# Side-chain changes at the interface of a minibinder with NT5C

The surface covered by the binder combined a methionine-rich helix near the target's C-terminus with a basic stretch running from a loop into another helix. It belonged to the 5' nucleotidase, deoxy (pyrimidine), type C protein (NT5C) from Eubacteriales, and the binder was a helical protein of 73 residues.

Target sequence: MSEIWEILHRPDTVVFFDIDGTLTSYNYGKHHAHHELDGKPEFRDVNIYADCKRLKPLYDYISGHDVNRLFCISREPHGHEEWKSEMVERLYGIPASHCFYTLEAREKPQIVMNKVKELFPDISPESVVLMDDNDDTLGMYMTQTPFCTAHPMLFMEKM

Starting binder sequence: MPSGTFEFLLEVYLKDPDNYADVVNRAFGDYTPEKKKEILEEAKKHKQEYIKSGETPESREEFADKLLELFVV

Predicted structure:
């Protein structure tokens, strides 16, 4: 079976998660999309990741998977890498050393390909899943990498 | 930024409320049936608030936000 859900639950599967909009829970009941705060001077020193909470379906998946095969890749042009890494490790247990950052989203496909080649040189491309909530980023992954792609809302779908 | 996350969750609920109940049952499989029922009743309450608000783009985003919040642990 090549369904993305079945691939995700194979023990050898490697996953790269986006952080914003994928692993984040913005403020409850308030509009808090990262892009509305991104780059605004009044939010430069506001750690929006301190208030994030776990999303249960992602936590259940991550806590049941080999942490040595779980990574993050995130666009961060404003120097908040440490805030994001702290939140990810606190909420999901993925260590800060597994979090990779870019200045621009268009850099993500090449960085992921380089990391997979470095860390898992013999892995089948079908065993690598790039998870991102942004349609443009997913499109770049689909056209520029041989890897599987997924939207995190698949954890909310009926099986 | 991920407008798709809110739209996808909302589309699941609006398209098939039984499918949303199945998602809750899977995501909260370790909860009691009473607790799962509370989650589903809260989702229904948020739908009623969305309808009463006139189903505007702003109320649609708020509804999607509230559905996502039910999955926070």
């Amino acid at each position: 079976m090549s369904e993305i859900w079945e691939i995700l639950h194979r023990p050898d599967t490697v996953v790269f998660f986006d952080i914003d909009g994928t692993l984040t829970s913005y403020n409850y009941g308030k509009h808090h999309a990262h892009h509305e705060l991104d780059g605004k001077p009044e939010f430069r020193d506001v750690n929006i990741y301190a208030d994030c909470k776990r999303l249960k379906p992602l936590y259940d998946y991550i806590s049941g998977h080999d942490v040595n095969r779980l990574f993050c890749i995130s666009r961060e042009p404003h120097g908040h890498e440490e805030w994001k890494s702290e939140m990810v490790e606190r909420l999901y247990g993925i260590p800060a050393s597994h979090c990779f950052y870019t200045l621009e989203a268009r850099e993500k496909p090449q960085i992921v390909m380089n990391k997979v080649k470095e860390l898992f040189p013999d892995i089948s491309p079908e065993s690598v899943v790039l998870m991102d909530d942004n349609d443009d980023t997913l499109g770049m992954y689909m056209t520029q990498t041989p890897f599987c792609t997924a939207h995190p809302m698949l954890f909310m779908e009926k099986m | 930024m991920p407008s798709g996350t809110f739209e996808f969750l909302l589309e699941v609920y609006l398209k098939d409320p039984d499918n949303y109940a199945d998602v809750v049952n899977r995501a909260f499989g370790d909860y009691t049936p009473e607790k799962k029922k509370e989650i589903l009743e809260e989702a229904k309450k948020h739908k009623q608030e969305y309808i009463k608000s006139g189903e505007t783009p702003e109320s649609r985003e708020e509804f999607a936000d509230k559905l996502l919040e039910l999955f926070v642990v």

All structures and outcomes described here were computed by a model, and none was measured in an assay. Each step made one change to the best design so far, the incumbent, and was judged against it.

## The basic stretch

The first step tried V73D, and predicted binding dropped. The binder's terminal Val73 had rested against the target's Arg54 and Lys56, with a backbone-to-backbone hydrogen bond to Arg54. Aspartate might seem suited to these basic neighbours, but the variant could not be placed reliably. The valine may have mattered for covering the nonpolar stems of their side chains.

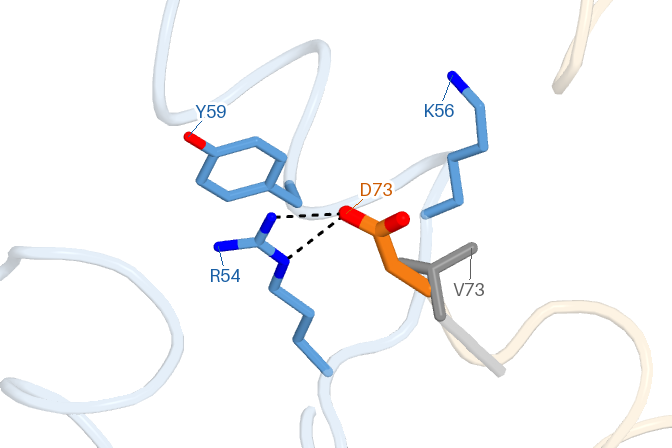
V73D, with the old side chain in gray, the new one in orange, and target Arg54, Lys56 and Tyr59 in blue. In every panel, a dashed line is a polar contact in that particular model; some don't hold up in repeat predictions, and the text doesn't count them.

After V73N, modelled binding was worse than that of the incumbent. Asparagine resembles aspartate in size but is neutral, and it too left the binder's position uncertain. Negative charge alone was therefore unlikely to explain the previous result.

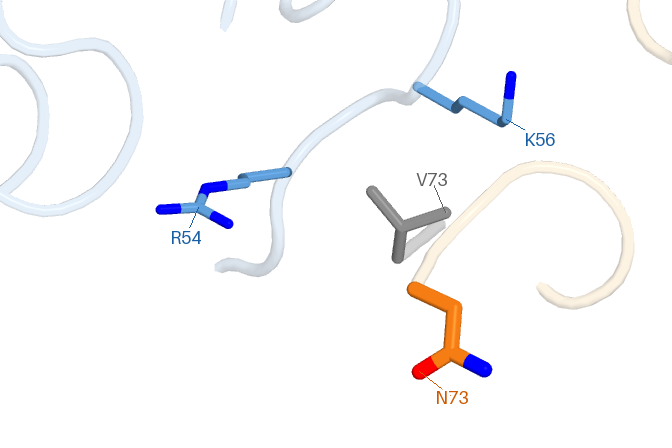
V73N beside target Arg54 and Lys56.

Binding after D30W was predicted to be greatly reduced. Asp30, in the loop after the binder's second helix, had formed a salt bridge with target Lys56. Tryptophan removed that charge and added a bulky ring. Either could have been responsible, and no dependable arrangement of the complex emerged to distinguish them.

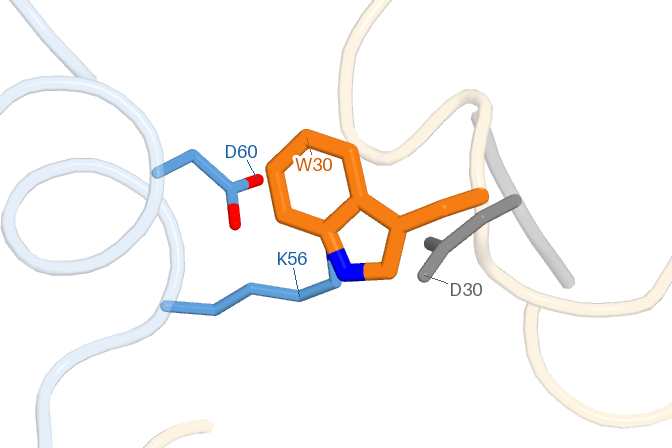
D30W laid onto the earlier design's pose, with target Lys56 and Asp60.

V73E yielded a binder expected to grip the target less firmly. Despite glutamate's longer reach, the model again found no convincing placement. All three polar replacements for the binder's Val73 had lost ground, suggesting that nonpolar contact with target Arg54 and Lys56 counted for more than complementary charge. The starting design remained the incumbent.

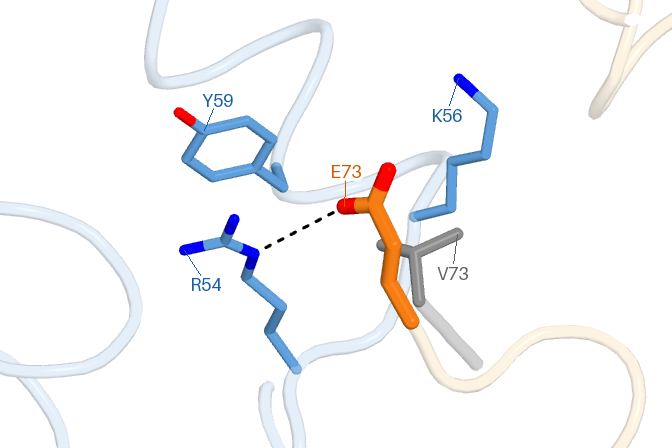
V73E beside target Arg54, Lys56 and Tyr59.

## The flank along the binder's fourth helix

The E62R variant was assessed, and the computed verdict was beneficial. Neither glutamate nor arginine at this position in the fourth helix kept a stable contact with the target. The binder shifted, however, bringing its Thr5 against target Met156, while its Arg26 met target Phe155 and hydrogen-bonded to the backbone of Leu154. The benefit of reversing the charge was probably indirect, and E62R was carried forward.

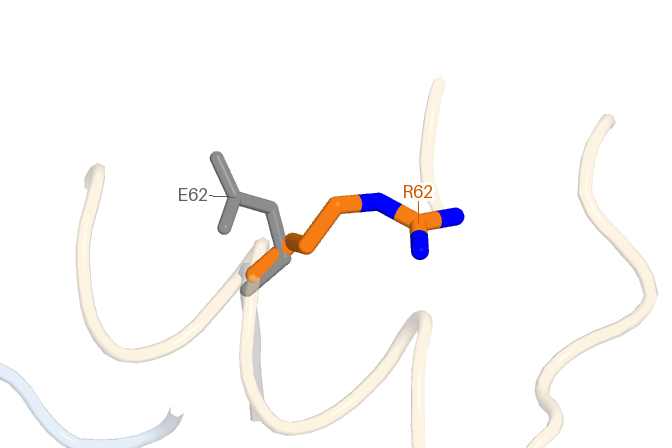
E62R, with the old binder laid onto the new pose and no target residue near enough to draw.

For D65L, the model expected binding to fall. In the incumbent, binder Asp65 touched target Asn27 and Tyr28 and accepted a hydrogen bond from the Tyr28 backbone. Leucine, whose side chain cannot make that bond, retained only the packing against Tyr28. The binder also moved, losing among other contacts the salt bridge from its Glu69 to target Lys53. The aspartate had apparently helped to position this flank.

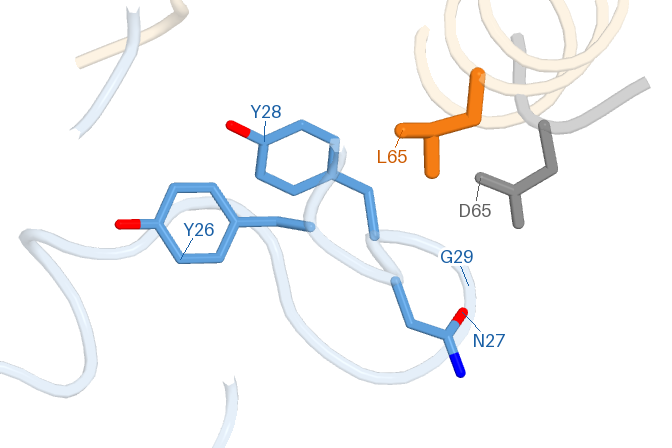
D65L beside target Tyr26, Asn27, Tyr28 and Gly29.

## The face formed by the binder's first two helices

The next step tried F8K, and binding dropped according to the model. Phe8, in the binder's first helix, had lain against target Met153. Lysine reached both Met153 and His151, but binder Phe71 parted from target Met156, and contacts made by binder Asp65 and Glu69 were lost. A flexible, charged chain was presumably a poorer partner for methionine than an aromatic ring.

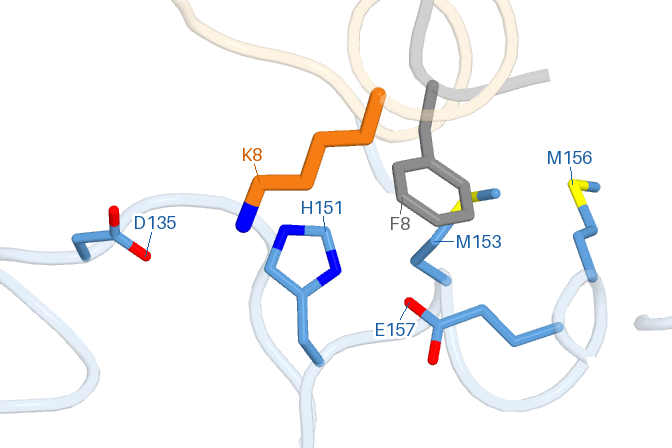
F8K beside target Asp135, His151, Met153, Met156 and Glu157.

With F6G, predicted binding was far better than that of the incumbent. Binder Phe6 had leaned on target Tyr28, whereas glycine made no lasting contact. As the pose shifted, binder Asp22 lost its salt bridge to target Lys158, and binder Arg26 its hydrogen bonds to the target backbone at Leu154 and Phe155. These losses did not explain the gain, although removing the ring may have let the first helix settle more favorably. F6G joined E62R in the incumbent.

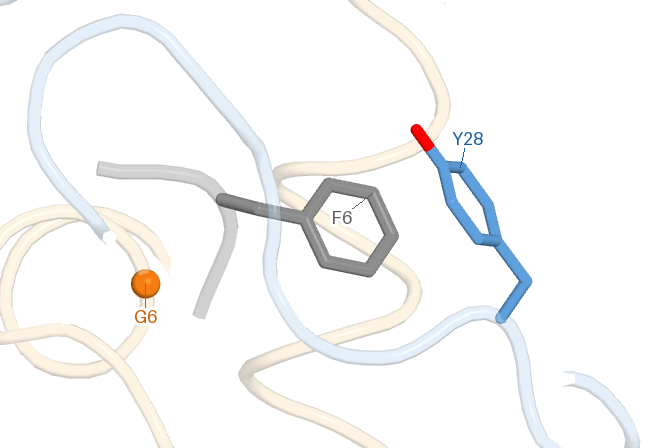
F6G beside target Tyr28.

Modelled binding after F28W was sharply reduced. Both rings, projecting from the binder's second helix, lay against target Lys56. With tryptophan, however, the binder moved: its Asp30 lost the salt bridge to that lysine, and its Phe8 and Arg26 left target Met156 and Met159, respectively. The larger ring seemed to fit only at the expense of the surrounding contacts.

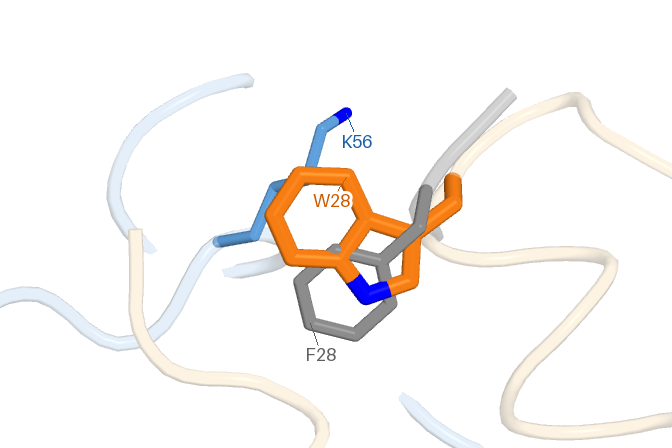
F28W beside target Lys56.

V23M gave a binder predicted to hold the target more firmly. Val23, in the binder's second helix, had reached only target Met156, while methionine extended across Met153, Met156 and Glu157. Binder Thr5 and Leu9 also gained contact with Met153, and binder Phe8 exchanged Met156 for target His151. A long, pliable, nonpolar chain plausibly filled this patch better than a short, branched one. The incumbent now carried F6G/V23M/E62R.

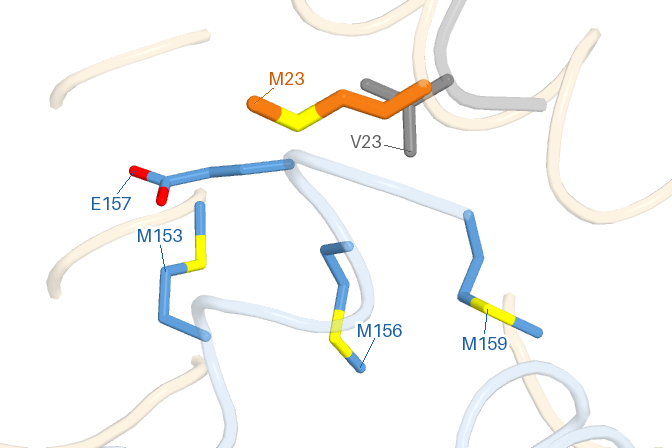
V23M beside target Met153, Met156, Glu157 and Met159.

The model judged T5H detrimental. Binder Thr5 had sat against target Met153 and Met156; histidine kept Met153 but otherwise turned to Ser25 and Leu55. The shifted binder made new contacts through its Phe8 and Arg26, yet its Leu9 and Met23 both left Met153. The imidazole ring was perhaps too large to preserve the close fit around that methionine.

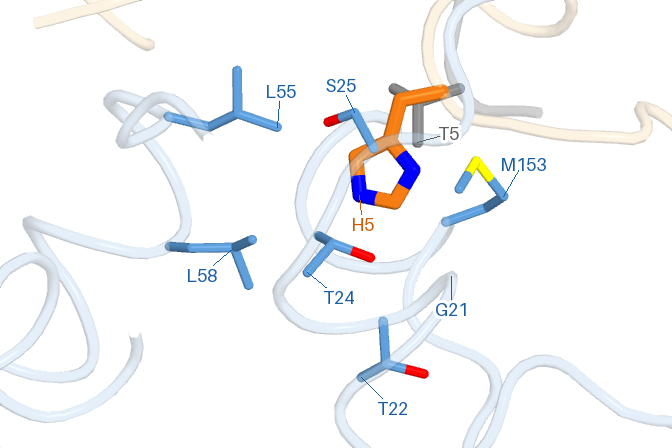
T5H, with the old binder laid onto the new pose, among target residues including Ser25, Leu55 and Met153.

For G4M, binding was expected to fall steeply. Gly4, in the loop before the binder's first helix, had only grazed target Asp133 and His151. Methionine pressed against Asp133, while binder Phe8 lost His151 and binder Leu9 and Met23 lost target Met153. Nonpolar bulk beside a carboxylate probably offered little and disturbed the neighbouring packing.

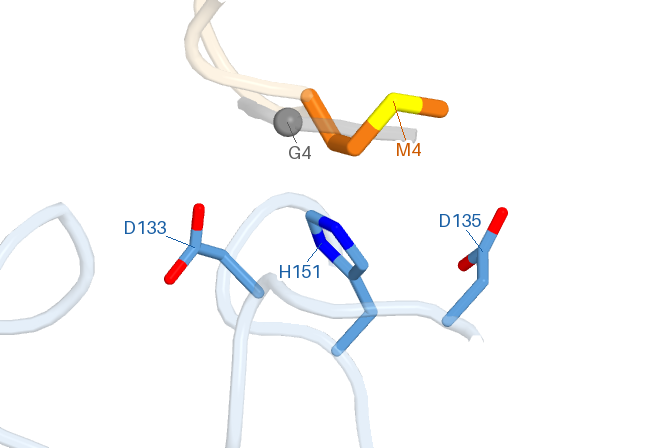
G4M beside target Asp133, Asp135 and His151.

## The polar rim

When V72Q was tried, predicted binding held steady. Val72, in the binder's tail, had touched target Lys53 and Arg54. Glutamine kept Lys53, gave up Arg54 and formed a hydrogen bond to target Ser25. The exchange appeared roughly even, and the incumbent retained valine.

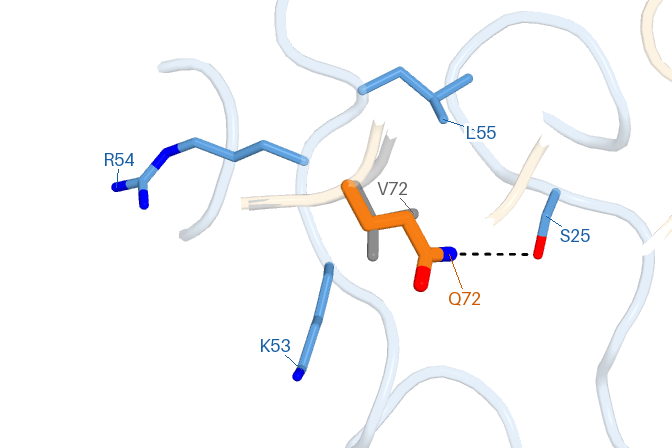
V72Q beside target Ser25, Lys53, Arg54 and Leu55.

After R62L, computed binding was on par with that of the incumbent. By this stage binder Arg62 lay against target His32, and leucine did the same. A positive charge thus seemed unnecessary here, and the earlier gain from E62R may have owed more to removing glutamate. Arginine stayed.

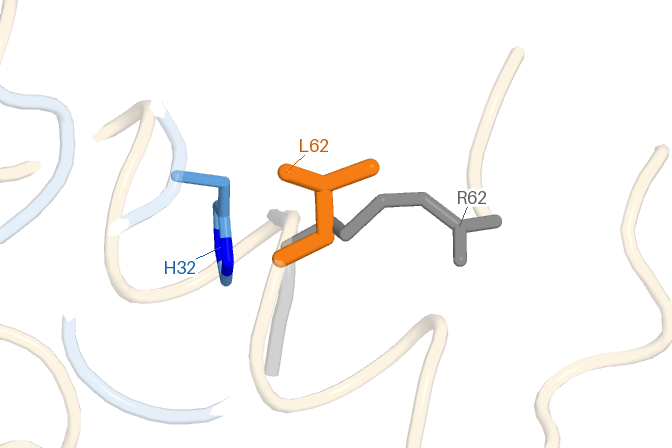
R62L beside target His32.

Binding after E61R was essentially unchanged in the prediction. Binder Glu61 had formed a hydrogen bond with target His35, and arginine packed against that histidine instead. Tolerance of either charge suggested that this part of the fourth helix was only loosely constrained. The change was not kept.

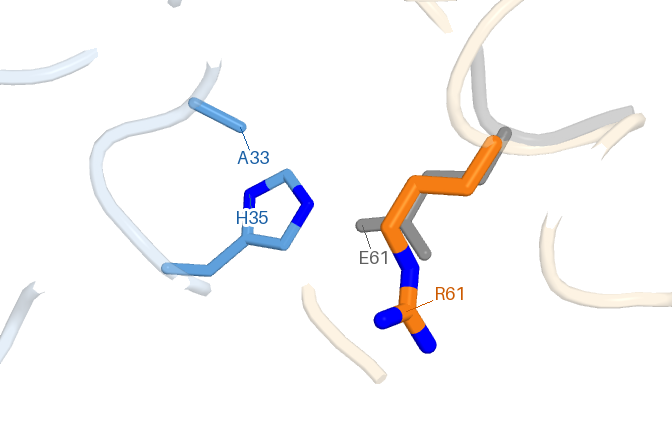
E61R beside target Ala33 and His35.

## The nonpolar centre

L9F produced a binder expected to grip far less firmly. Binder Leu9 had spanned target Met153 and Met156, whereas phenylalanine touched only Met156. The binder moved, and its Met23 lost target Met153 and Glu157, although its Phe8 and Ala27 found new contacts. The rigid ring likely fitted poorly where the first and second helices shared the target's methionines.

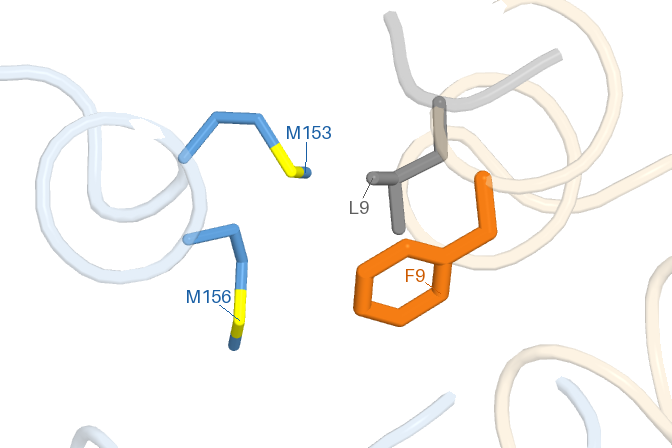
L9F beside target Met153 and Met156.

The computed verdict on F71L was strongly detrimental. Like binder Phe71, leucine packed against target Pro57 and Met156 and made a backbone hydrogen bond with Lys56, so its own contacts did not explain the loss. Elsewhere, binder Leu9 left Met156, Met23 left target Met153, and Phe8 traded target His151 for Glu157. The full aromatic ring may have supported the packing of these other binder residues.

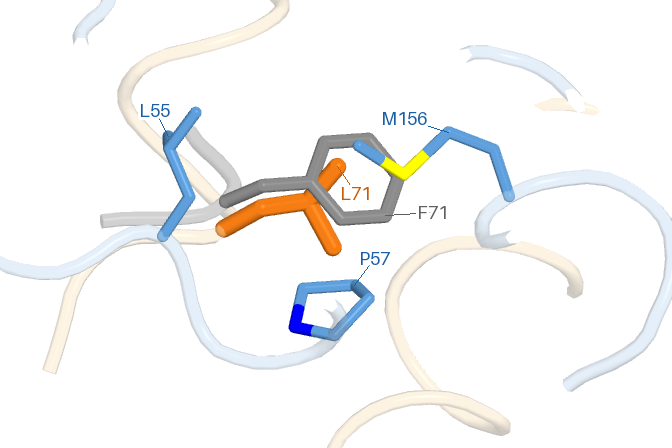
F71L beside target Leu55, Pro57 and Met156.

## The interface as a whole

The best design carried F6G/V23M/E62R. It was predicted to bind far better than the start, and its interface was modelled with confidence.

Final binder sequence: MPSGTGEFLLEVYLKDPDNYADMVNRAFGDYTPEKKKEILEEAKKHKQEYIKSGETPESRERFADKLLELFVV

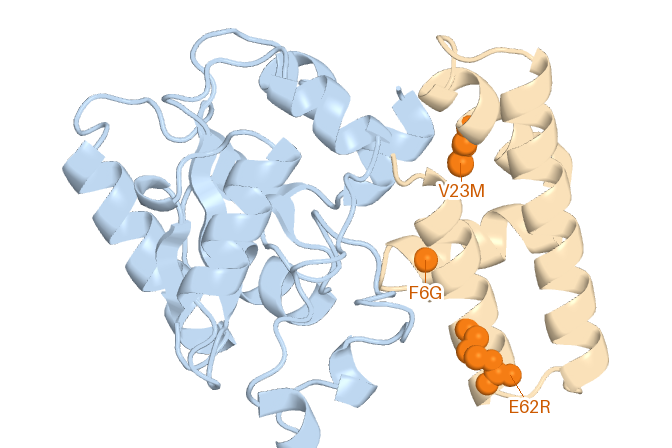
The final complex, with the target in pale blue, the binder in pale orange and the side chains that differ from the start as orange spheres.

The predictions favored a closely fitted, largely nonpolar cover for target Met153 and Met156, supplied by binder Thr5, Phe8, Leu9, Met23 and Phe71. Shape appeared to matter as much as hydrophobicity: compact threonine was preferred at position 5, leucine at 9, the longer methionine at 23, and aromatic rings at 8 and 71. Nearby, glycine fared far better than the bulky alternatives at binder positions 4 and 6.

Around target Arg54 and Lys56, the favored binder offered an acidic Asp30, aromatic packing from Phe28 and Tyr31, a nonpolar Val73, and backbone hydrogen bonds from Ala27, Phe71 and Val73. Binder positions 61, 62 and 72 were more permissive, although glutamate at 62 was disfavored. The predictions argued against polar residues at 73, lysine at 8, leucine at 65 or 71, and added bulk at 4, 5, 9, 28 or 30.